# Editing a minibinder against an Agromyces diphosphokinase

The target is 2-amino-4-hydroxy-6-hydroxymethyldihydropteridine diphosphokinase from Agromyces.

Target sequence: MALFRPRRNEHGTRAVLALGSSLGDREGTIGQAIADVDMLRETRVEAISPTYETVAITDEGADPDAPAYLNCVISIRTDLSPHALLDAVHTIERGHGRVRDEHWGPRTLDIDIITFGSLEMMDATLTIPHPRAWQRAFVLQPWLDIEPRAVIPGYGRIDELRAVAFDEVTPYVPDRDDS

Starting binder: SERFERKREEFLRRLEEIVRTLPPEEARRRVKEALLEAMAEYEREARREGIPAQELAEDILELLHEAREAVEALE

Co-folded model of the target and the binder:
Amino acid sequence: MALFRPRRNEHGTRAVLALGSSLGDREGTIGQAIADVDMLRETRVEAISPTYETVAITDEGADPDAPAYLNCVISIRTDLSPHALLDAVHTIERGHGRVRDEHWGPRTLDIDIITFGSLEMMDATLTIPHPRAWQRAFVLQPWLDIEPRAVIPGYGRIDELRAVAFDEVTPYVPDRDDS
Amino acid sequence: SERFERKREEFLRRLEEIVRTLPPEEARRRVKEALLEAMAEYEREARREGIPAQELAEDILELLHEAREAVEALE
Repeated sequence: MALFRPRRNEHGTRAVLALGSSLGDREGTIGQAIADVDMLRETRVEAISPTYETVAITDEGADPDAPAYLNCVISIRTDLSPHALLDAVHTIERGHGRVRDEHWGPRTLDIDIITFGSLEMMDATLTIPHPRAWQRAFVLQPWLDIEPRAVIPGYGRIDELRAVAFDEVTPYVPDRDDS
Repeated sequence: SERFERKREEFLRRLEEIVRTLPPEEARRRVKEALLEAMAEYEREARREGIPAQELAEDILELLHEAREAVEALE
């Protein structure tokens, strides 16, 4: 019996997700979420960006005293519908929150659908492309790292959008685990 | 890198044993557990060794792909 065989995921729709996590085991949370996404039915992760650290953004601008986020972007291939994907990522977000709340206090995992093929849609629960990604460096920069020629349907090329995004992002350099 | 290749080969051997010896539903759960363990261990090692973030991300993606292939073989 062959252990590993080809799969049908080559035919699905390419989508881009943005992942973010606040203080705590942020790196571990993002890694676990990526694995959960890859294990969704009819879905596979095709690329993972490097991780960035971002200062929290409030209505009053950057707030370096607020907990910082780690951010990355992944591309996936999926046969799920946009709403099925939304339900799946919401379930992943809730699963990580429940598991971690018992012993580690509140943790934040955010998974946003940024694009879904070339689809443009908006209804009561879902807007694709994501309505604010086009202006956010913490989405655009990691996305450029894995897909430098990407476009956001209706908004344009992400390299051009990144050039005018105002928020600051810094490559994440974790502390060495010397202590 | 040579360190990643060693970790990858160890991981593949774990996946092959899981798939060969367990019923499909249990094997799928165990593959996910093995993947998360391998990712966490390699991320800690990469932190200690100063592996560039882009290389780490590519290495993690390879682990994901190996686990996916193992799970798909169960179908």

Every structure and outcome here is a computed prediction, and none rests on a binding measurement.

## Step 1: M39Y and E72I

Is the M39Y/E72I variant expected to bind the target worse? Prediction: yes, worse.

In the starting design, the binder's M39, on helix 2, lies against the target's G31, and its E72, on helix 3, forms a salt bridge with the target's R7. The variant cannot be placed reliably. Tyrosine may be too bulky and isoleucine cannot keep the bridge, so either change could be responsible.

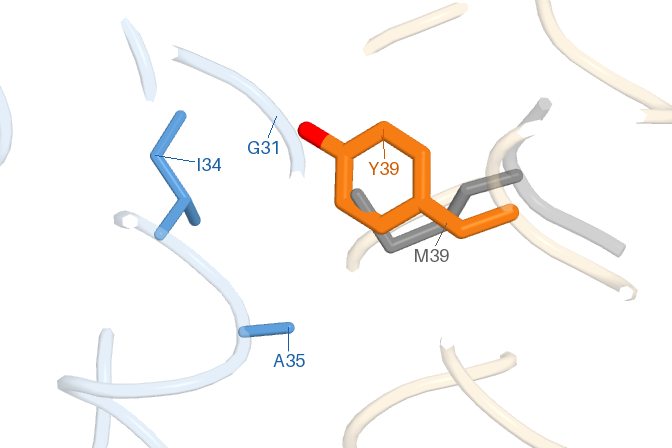
M39Y near the target's G31, I34 and A35, with the old side chain in gray, the new one in orange and target residues in blue. Dashes in these pictures mark polar contacts in a single prediction; the text follows the consensus of the predictions, so the two can differ.

## Step 2: M39K and E66R

Is predicted binding diminished in the M39K/E66R variant? Prediction: yes, greatly diminished.

Lysine puts a charge where the binder's methionine covers the target's G31, a spot that plausibly suits a nonpolar group. The binder's E66, on helix 3, only grazes the target's F4 to begin with. No dependable pose emerges, and the starting design remains the running best.

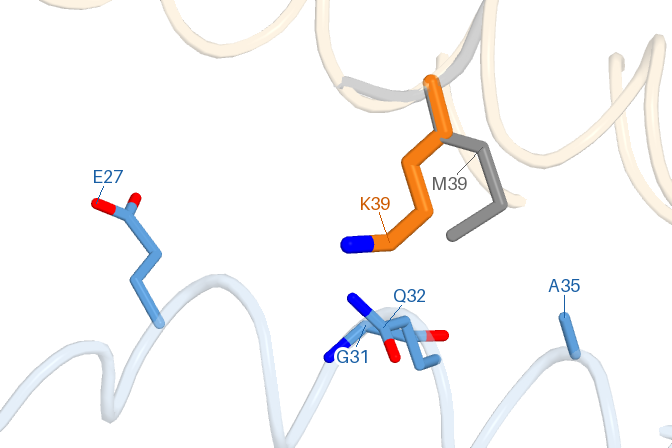
M39K laid onto the earlier pose, near the target's E27, G31, Q32 and A35.

## Step 3: R28S and L64P

Do R28S and L64P weaken or strengthen the binder's modelled grip? Prediction: they weaken it sharply.

The binder's R28, on helix 2, hardly reaches the target's M39, whereas its L64, on helix 3, nestles against the target's A35, D38 and V45. Proline offers less packing surface and disrupts helical hydrogen bonding. That makes it the likelier culprit, although the variant's placement is too uncertain to tell.

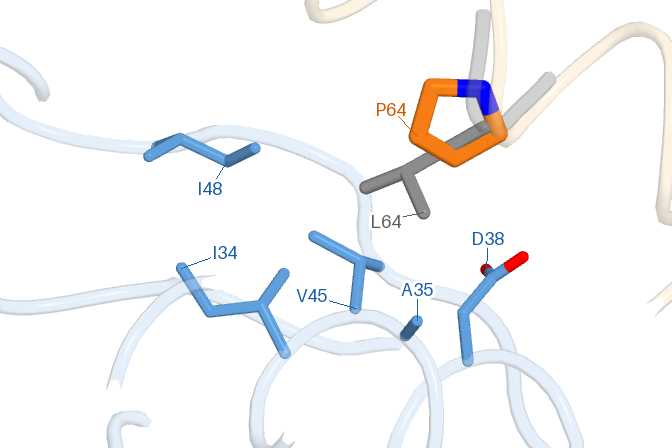
L64P laid onto the earlier pose, among the target's I34, A35, D38, V45 and I48.

## Step 4: E16M and L64V

Do E16M and L64V favour binding or disfavour it? Prediction: they strongly disfavour it.

The binder's E16, on helix 1, rests against the target's L3, which methionine could in principle do too. Valine keeps binder position 64 hydrophobic, but is shorter than leucine and less comfortable in a helix. With no trustworthy pose here either, the two substitutions at 64 suggest that leucine's reach and shape matter.

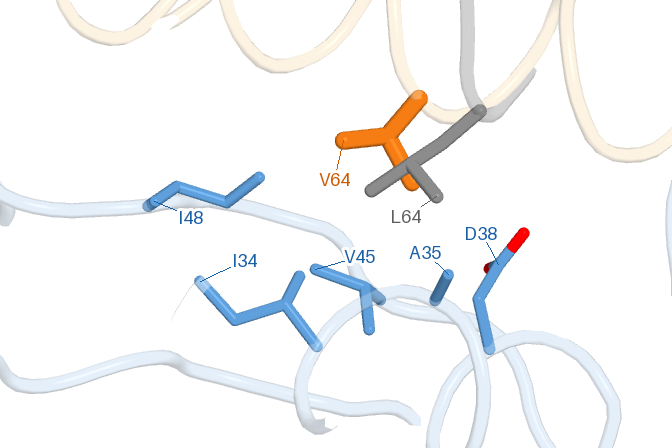
L64V among the target's I34, A35, D38, V45 and I48.

## Step 5: R47K and R68W

Are R47K and R68W favourable or unfavourable for binding? Prediction: very unfavourable.

The binder's R47, on helix 2, pairs with the target's E27 and leans on its P174. The binder's R68, on helix 3, forms a salt bridge with the target's D38, hydrogen-bonds to the backbone of D38 and T43, and lies along the target's R44. Lysine at least keeps a charge, but tryptophan cannot reproduce that network, which may be why the variant finds no convincing position.

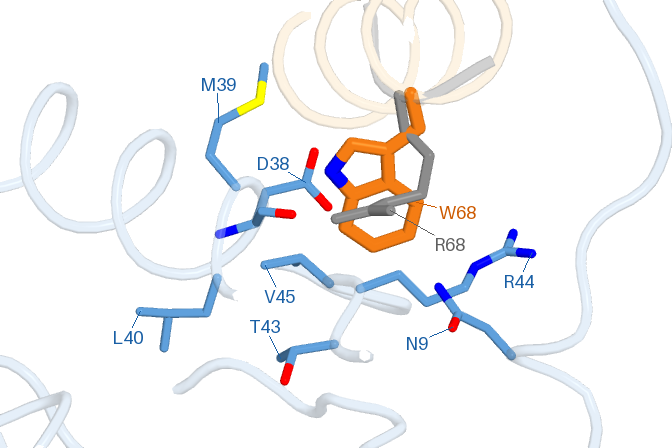
R68W laid onto the earlier pose, near the target's D38, T43, R44 and V45.

## Step 6: A57S and E66L

What do A57S and E66L do to affinity? Prediction: affinity increases.

On helix 3, the binder's A57 touches the target's I48. Serine keeps that contact and adds a hydrogen bond to the backbone of the target's S49, as a small polar side chain can in a tight space. The binder's L66 makes no lasting contact, where glutamate brushed the target's F4. Nearby, the binder's A53 takes over from its Q54 against the target's P50.

The new hydrogen bond is an appealing explanation, but the changes arrive together. Both are carried forward in the new running best.

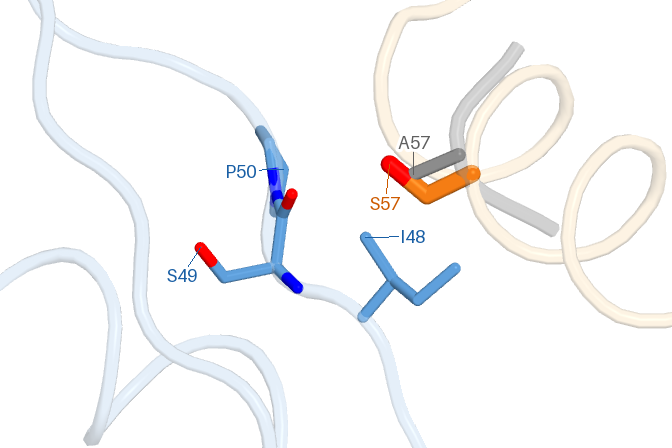
A57S beside the target's I48, S49 and P50.

## Step 7: L22Y and R47Y

Is the L22Y/R47Y variant expected to bind worse than the running best? Prediction: yes, worse.

Binder position 22 sits in a loop, without steady target contact as either residue. In the running best, the binder's R47 bridges to the target's E27 and D178, bonds to the D178 backbone and touches P174. Tyrosine trades those polar links for packing against V173 and P174.

The pose also shifts. The binder's S57 moves its hydrogen bond from the target's S49 to I48 and stops packing there, while the binder's L36 replaces its M39 against the target's G31. Either change could drive this rearrangement.

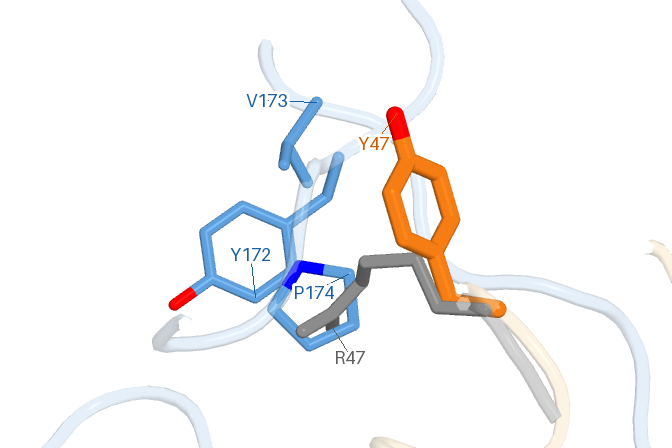
R47Y near the target's Y172, V173 and P174, with the old binder laid onto the new pose.

## Step 8: L61Y and E72D

Is predicted binding diminished in the L61Y/E72D variant? Prediction: yes, severely.

The binder's L61, on helix 3, lies across the target strand at V45, E46 and I48, where a larger, polar-tipped ring may not fit. The binder's E72 now pairs with the target's R8, and aspartate keeps the charge with less reach. The variant has no reliable pose to distinguish these possibilities.

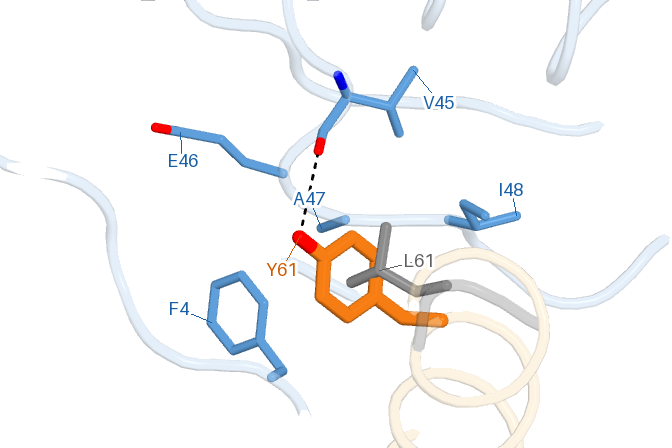
L61Y near the target's F4, V45, E46, A47 and I48.

## Step 9: M39E and E72S

Do M39E and E72S weaken or strengthen the modelled grip? Prediction: they weaken it greatly.

Glutamate brings a negative charge to the binder's contact with the target's G31, and serine gives up the salt bridge to the target's R8. The binder's placement becomes uncertain. A ring and both signs of charge have now fared poorly at binder position 39, though always alongside another change.

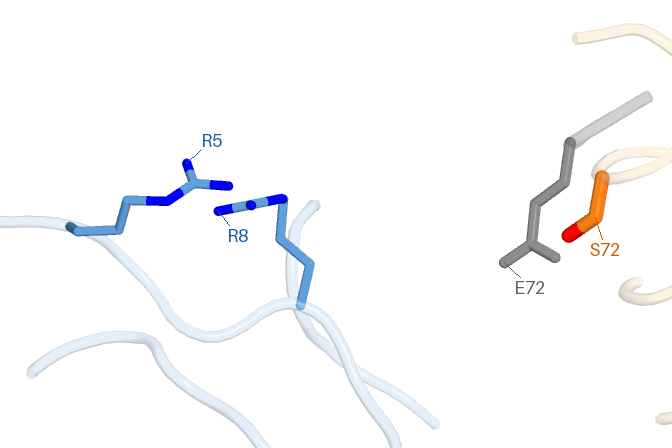
E72S near the target's R5 and R8.

## Step 10: R47K and H65F

Do R47K and H65F favour binding or disfavour it? Prediction: they disfavour it.

The binder's K47 only skims the target's D175 and R176, losing arginine's links to E27 and D178, so charge alone seems insufficient there. On helix 3, the binder's H65 hydrogen-bonds to the backbone of the target's V45. Phenylalanine cannot, and meets the target's F4 instead. The binder also loses its S57 hydrogen bond and its A53 contact with the target's P50.

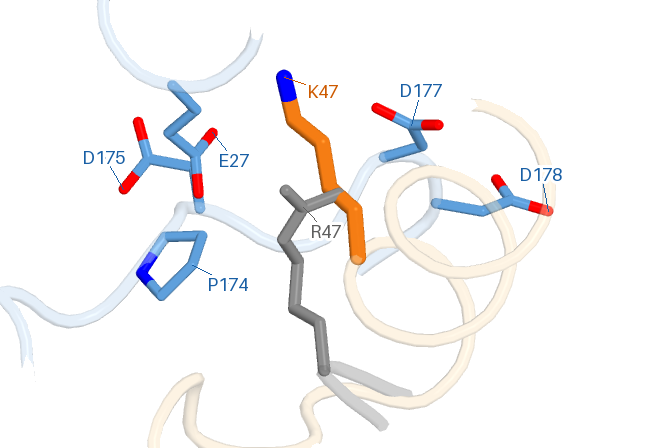
R47K near the target's E27, P174, D175, D177 and D178.

## Step 11: L35V and R47Y

Are L35V and R47Y favourable or unfavourable for binding? Prediction: unfavourable.

The binder's L35, on helix 2, lightly touches the target's A35 and M39, and valine retains only the latter. The binder's Y47 gives up arginine's salt bridges, but hydrogen-bonds to the target's E27 and packs against E27, Y172 and P174. The binder's L64 loses contact with the target's D38. Since the tyrosine looks well accommodated, the cost may come from valine, whose branched shape suits helices poorly.

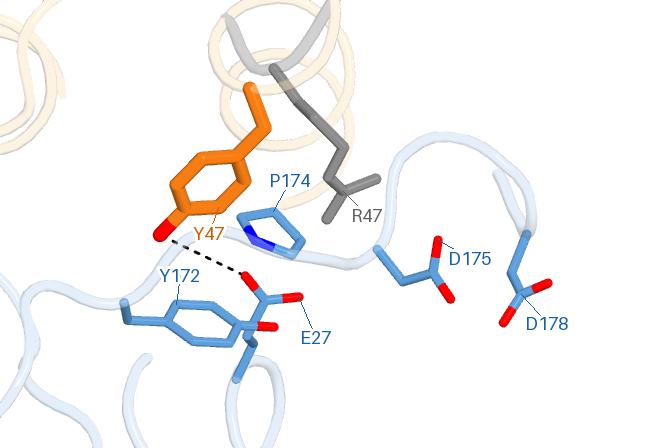
R47Y near the target's E27, Y172, P174, D175 and D178.

## Step 12: L22Y and L66E

What do L22Y and L66E do to affinity? Prediction: affinity decreases.

Neither binder position holds a steady target contact before or after, yet the pose moves, so the contacts do not explain the result. L66E undoes half of step 6, which might mean that leucine helps indirectly. However, L22Y also accompanies the shifted pose in step 7 and could be the cause.

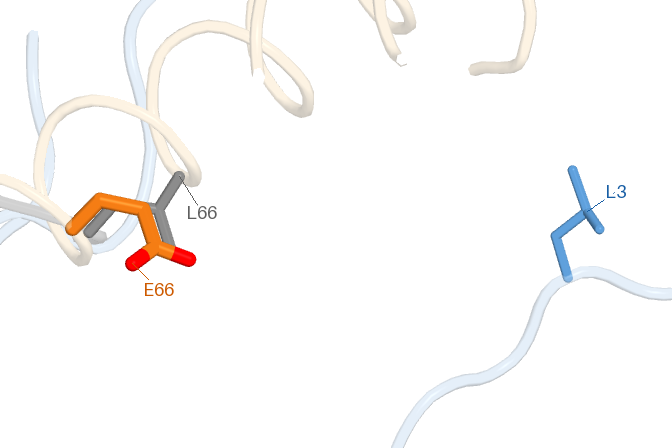
L66E near the target's L3.

## Step 13: M39K and L61W

Is the M39K/L61W variant expected to bind worse? Prediction: yes, far worse.

This again places a charge against the target's G31, and swaps the binder's leucine over the target's V45, E46 and I48 for the largest side chain available. No credible pose results. Together with step 8, it hints that binder position 61 lacks room for an aromatic ring.

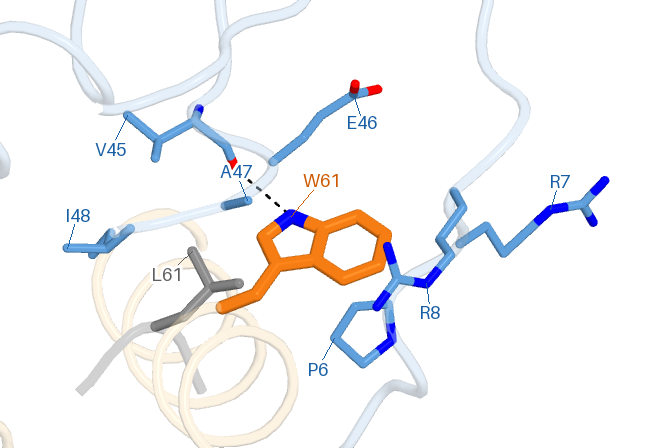
L61W near the target's P6 to R8 and V45 to I48.

## Step 14: R47F and H65Y

Is predicted binding diminished in the R47F/H65Y variant? Prediction: yes, diminished.

The binder's F47 rests against the target's V173 and P174, without arginine's salt bridges. Its Y65 contacts the target's R5 and drops histidine's hydrogen bond to the V45 backbone. The pose shifts, and the binder's S57 lets go of the target's S49. Both replacements for H65 forfeit the same backbone bond, suggesting that it is worth keeping.

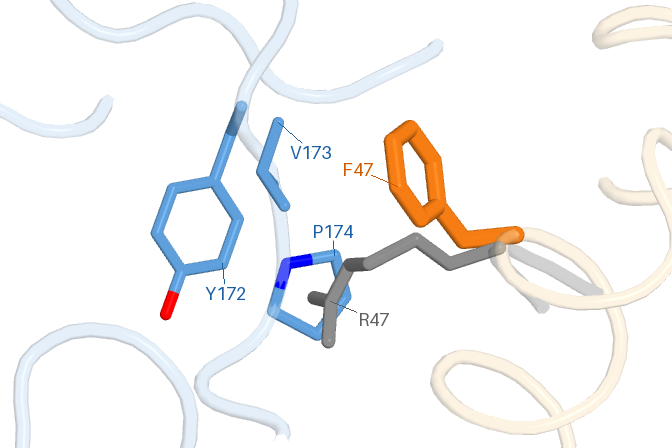
R47F near the target's Y172, V173 and P174, with the old binder laid onto the new pose.

## Step 15: L35F and A73G

Do L35F and A73G weaken or strengthen the modelled grip? Prediction: neither, it is essentially unchanged.

The binder's F35 reaches the target's G31, I34 and A35, a fuller contact than leucine makes. Binder position 73, late in helix 3, has no steady contact as alanine or glycine.

In a shifted pose, the binder's K32 and L36 gain contacts with the target's A35 and G31 respectively, and its M39 slides from G31 to I34. Its R47, though, loses the bridge to the target's E27. Gains and losses appear to cancel, and the step 6 design remains the running best.

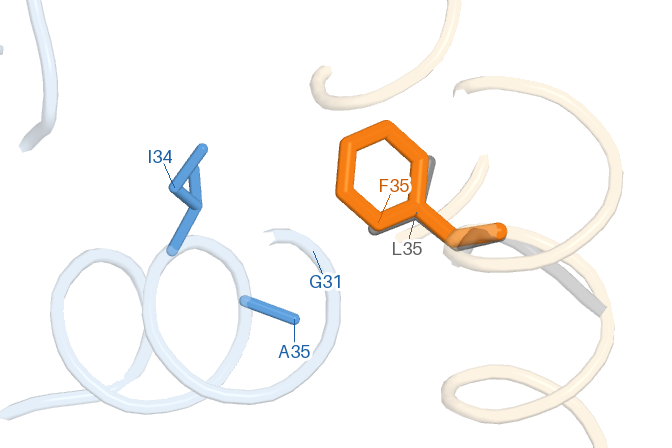
L35F against the target's G31, I34 and A35, with the old binder laid onto the new pose.

## Step 16: R44A and R47Y

Do R44A and R47Y favour binding or disfavour it? Prediction: they favour it.

Binder position 44, on helix 2, makes no steady target contact either way. The binder's Y47 exchanges arginine's salt bridges for packing against the target's Y172 and P174, ring-shaped partners that suit an aromatic side chain, and no contacts are lost elsewhere.

R47Y also features in steps 7 and 11, so its value seems to depend on the accompanying change. Alanine may steady the helix or give the ring room. Both changes join the running best.

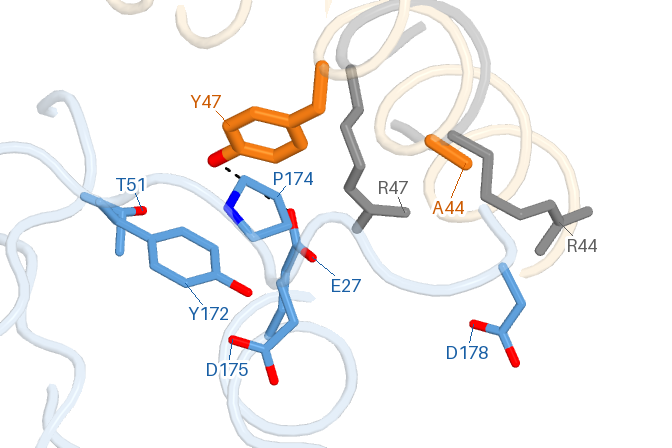
R47Y and R44A near the target's E27, T51, Y172, P174, D175 and D178.

## Step 17: V19I and L35I

Are V19I and L35I favourable or unfavourable for binding? Prediction: unfavourable.

The binder's V19, on helix 1, touches the target's L3 and F4, and its L35 grazes the target's A35 and M39. Neither isoleucine keeps a steady contact. The binder's K32 also loses its salt bridge to the target's D36, its Y47 leaves Y172, and its L64 leaves V45. As in step 11, branching close to the backbone may be awkward at binder position 35.

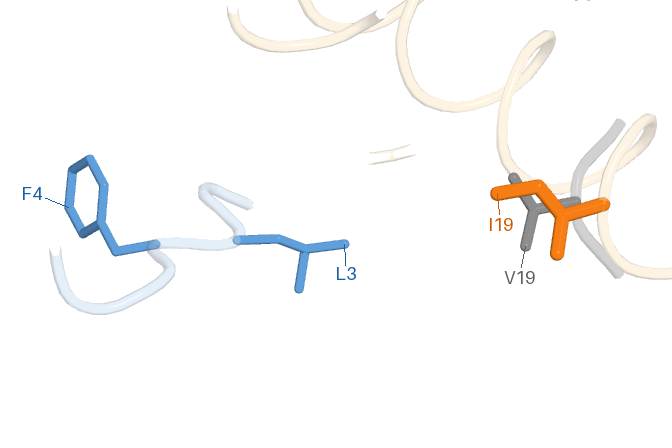
V19I near the target's L3 and F4.

## Step 18: R3A and E43A

What do R3A and E43A do to affinity? Prediction: affinity increases.

Binder position 3, on helix 1, has no steady target contact before or after. The binder's E43, on helix 2, sits close to the target's E27, setting two negative charges side by side. Alanine removes that pairing and only brushes E27. The binder's R68 loses some packing against the target's D38 but keeps its polar bonds. Relief of repulsion is a plausible explanation, though R3A may contribute, and both changes are kept.

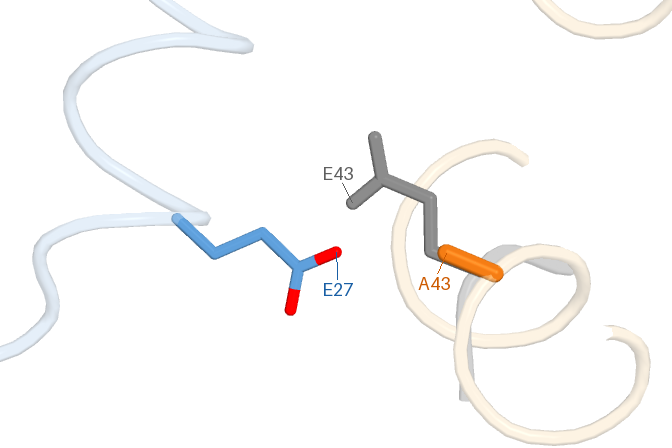
E43A beside the target's E27.

## The final design

The best design overall carries R3A, E43A, R44A, R47Y, A57S and E66L. It is predicted to bind far better than the starting design, and its interface is modelled with confidence.

Final binder: SEAFERKREEFLRRLEEIVRTLPPEEARRRVKEALLEAMAEYAAEAYREGIPAQELSEDILELLHLAREAVEALE

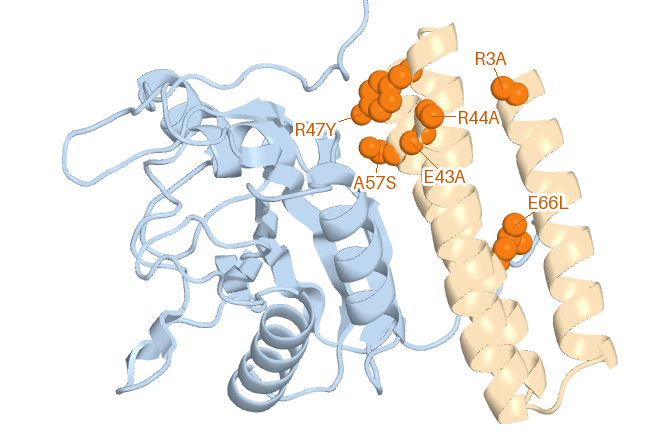
The whole final complex, with the target in pale blue, the binder in pale orange and the side chains that differ from the start as orange spheres.

## What this target wants from a binder

The predictions favour a binder whose helix 3 runs along the target's V45 to P50, with leucines at binder positions 61 and 64 covering that strand and the neighbouring helix. Polar side chains secure the target's backbone: the binder's S57 bonds to S49, H65 to V45, Q54 to D145, and R68 to D38 and T43. R68 also pairs with the charge of the target's D38, and the binder's small A53 fits against P50.

On helix 2, the predictions favour methionine at 39 over the target's G31, leucine at 36 against Q32, and lysine at 32 opposite D36. Tyrosine at binder position 47 suits the target's Y172 and P174 when accompanied by alanine at 44, and a small neutral residue at 43 suits the space beside the target's E27.

They disfavour charges or tyrosine at binder position 39, aromatic rings at 61, 65 or 68, proline or valine at 64, valine or isoleucine at 35, and tyrosine at 22. Variants that replace the binder's E72 also fare poorly. Because every step makes two changes, each of these preferences is an inference from pairs.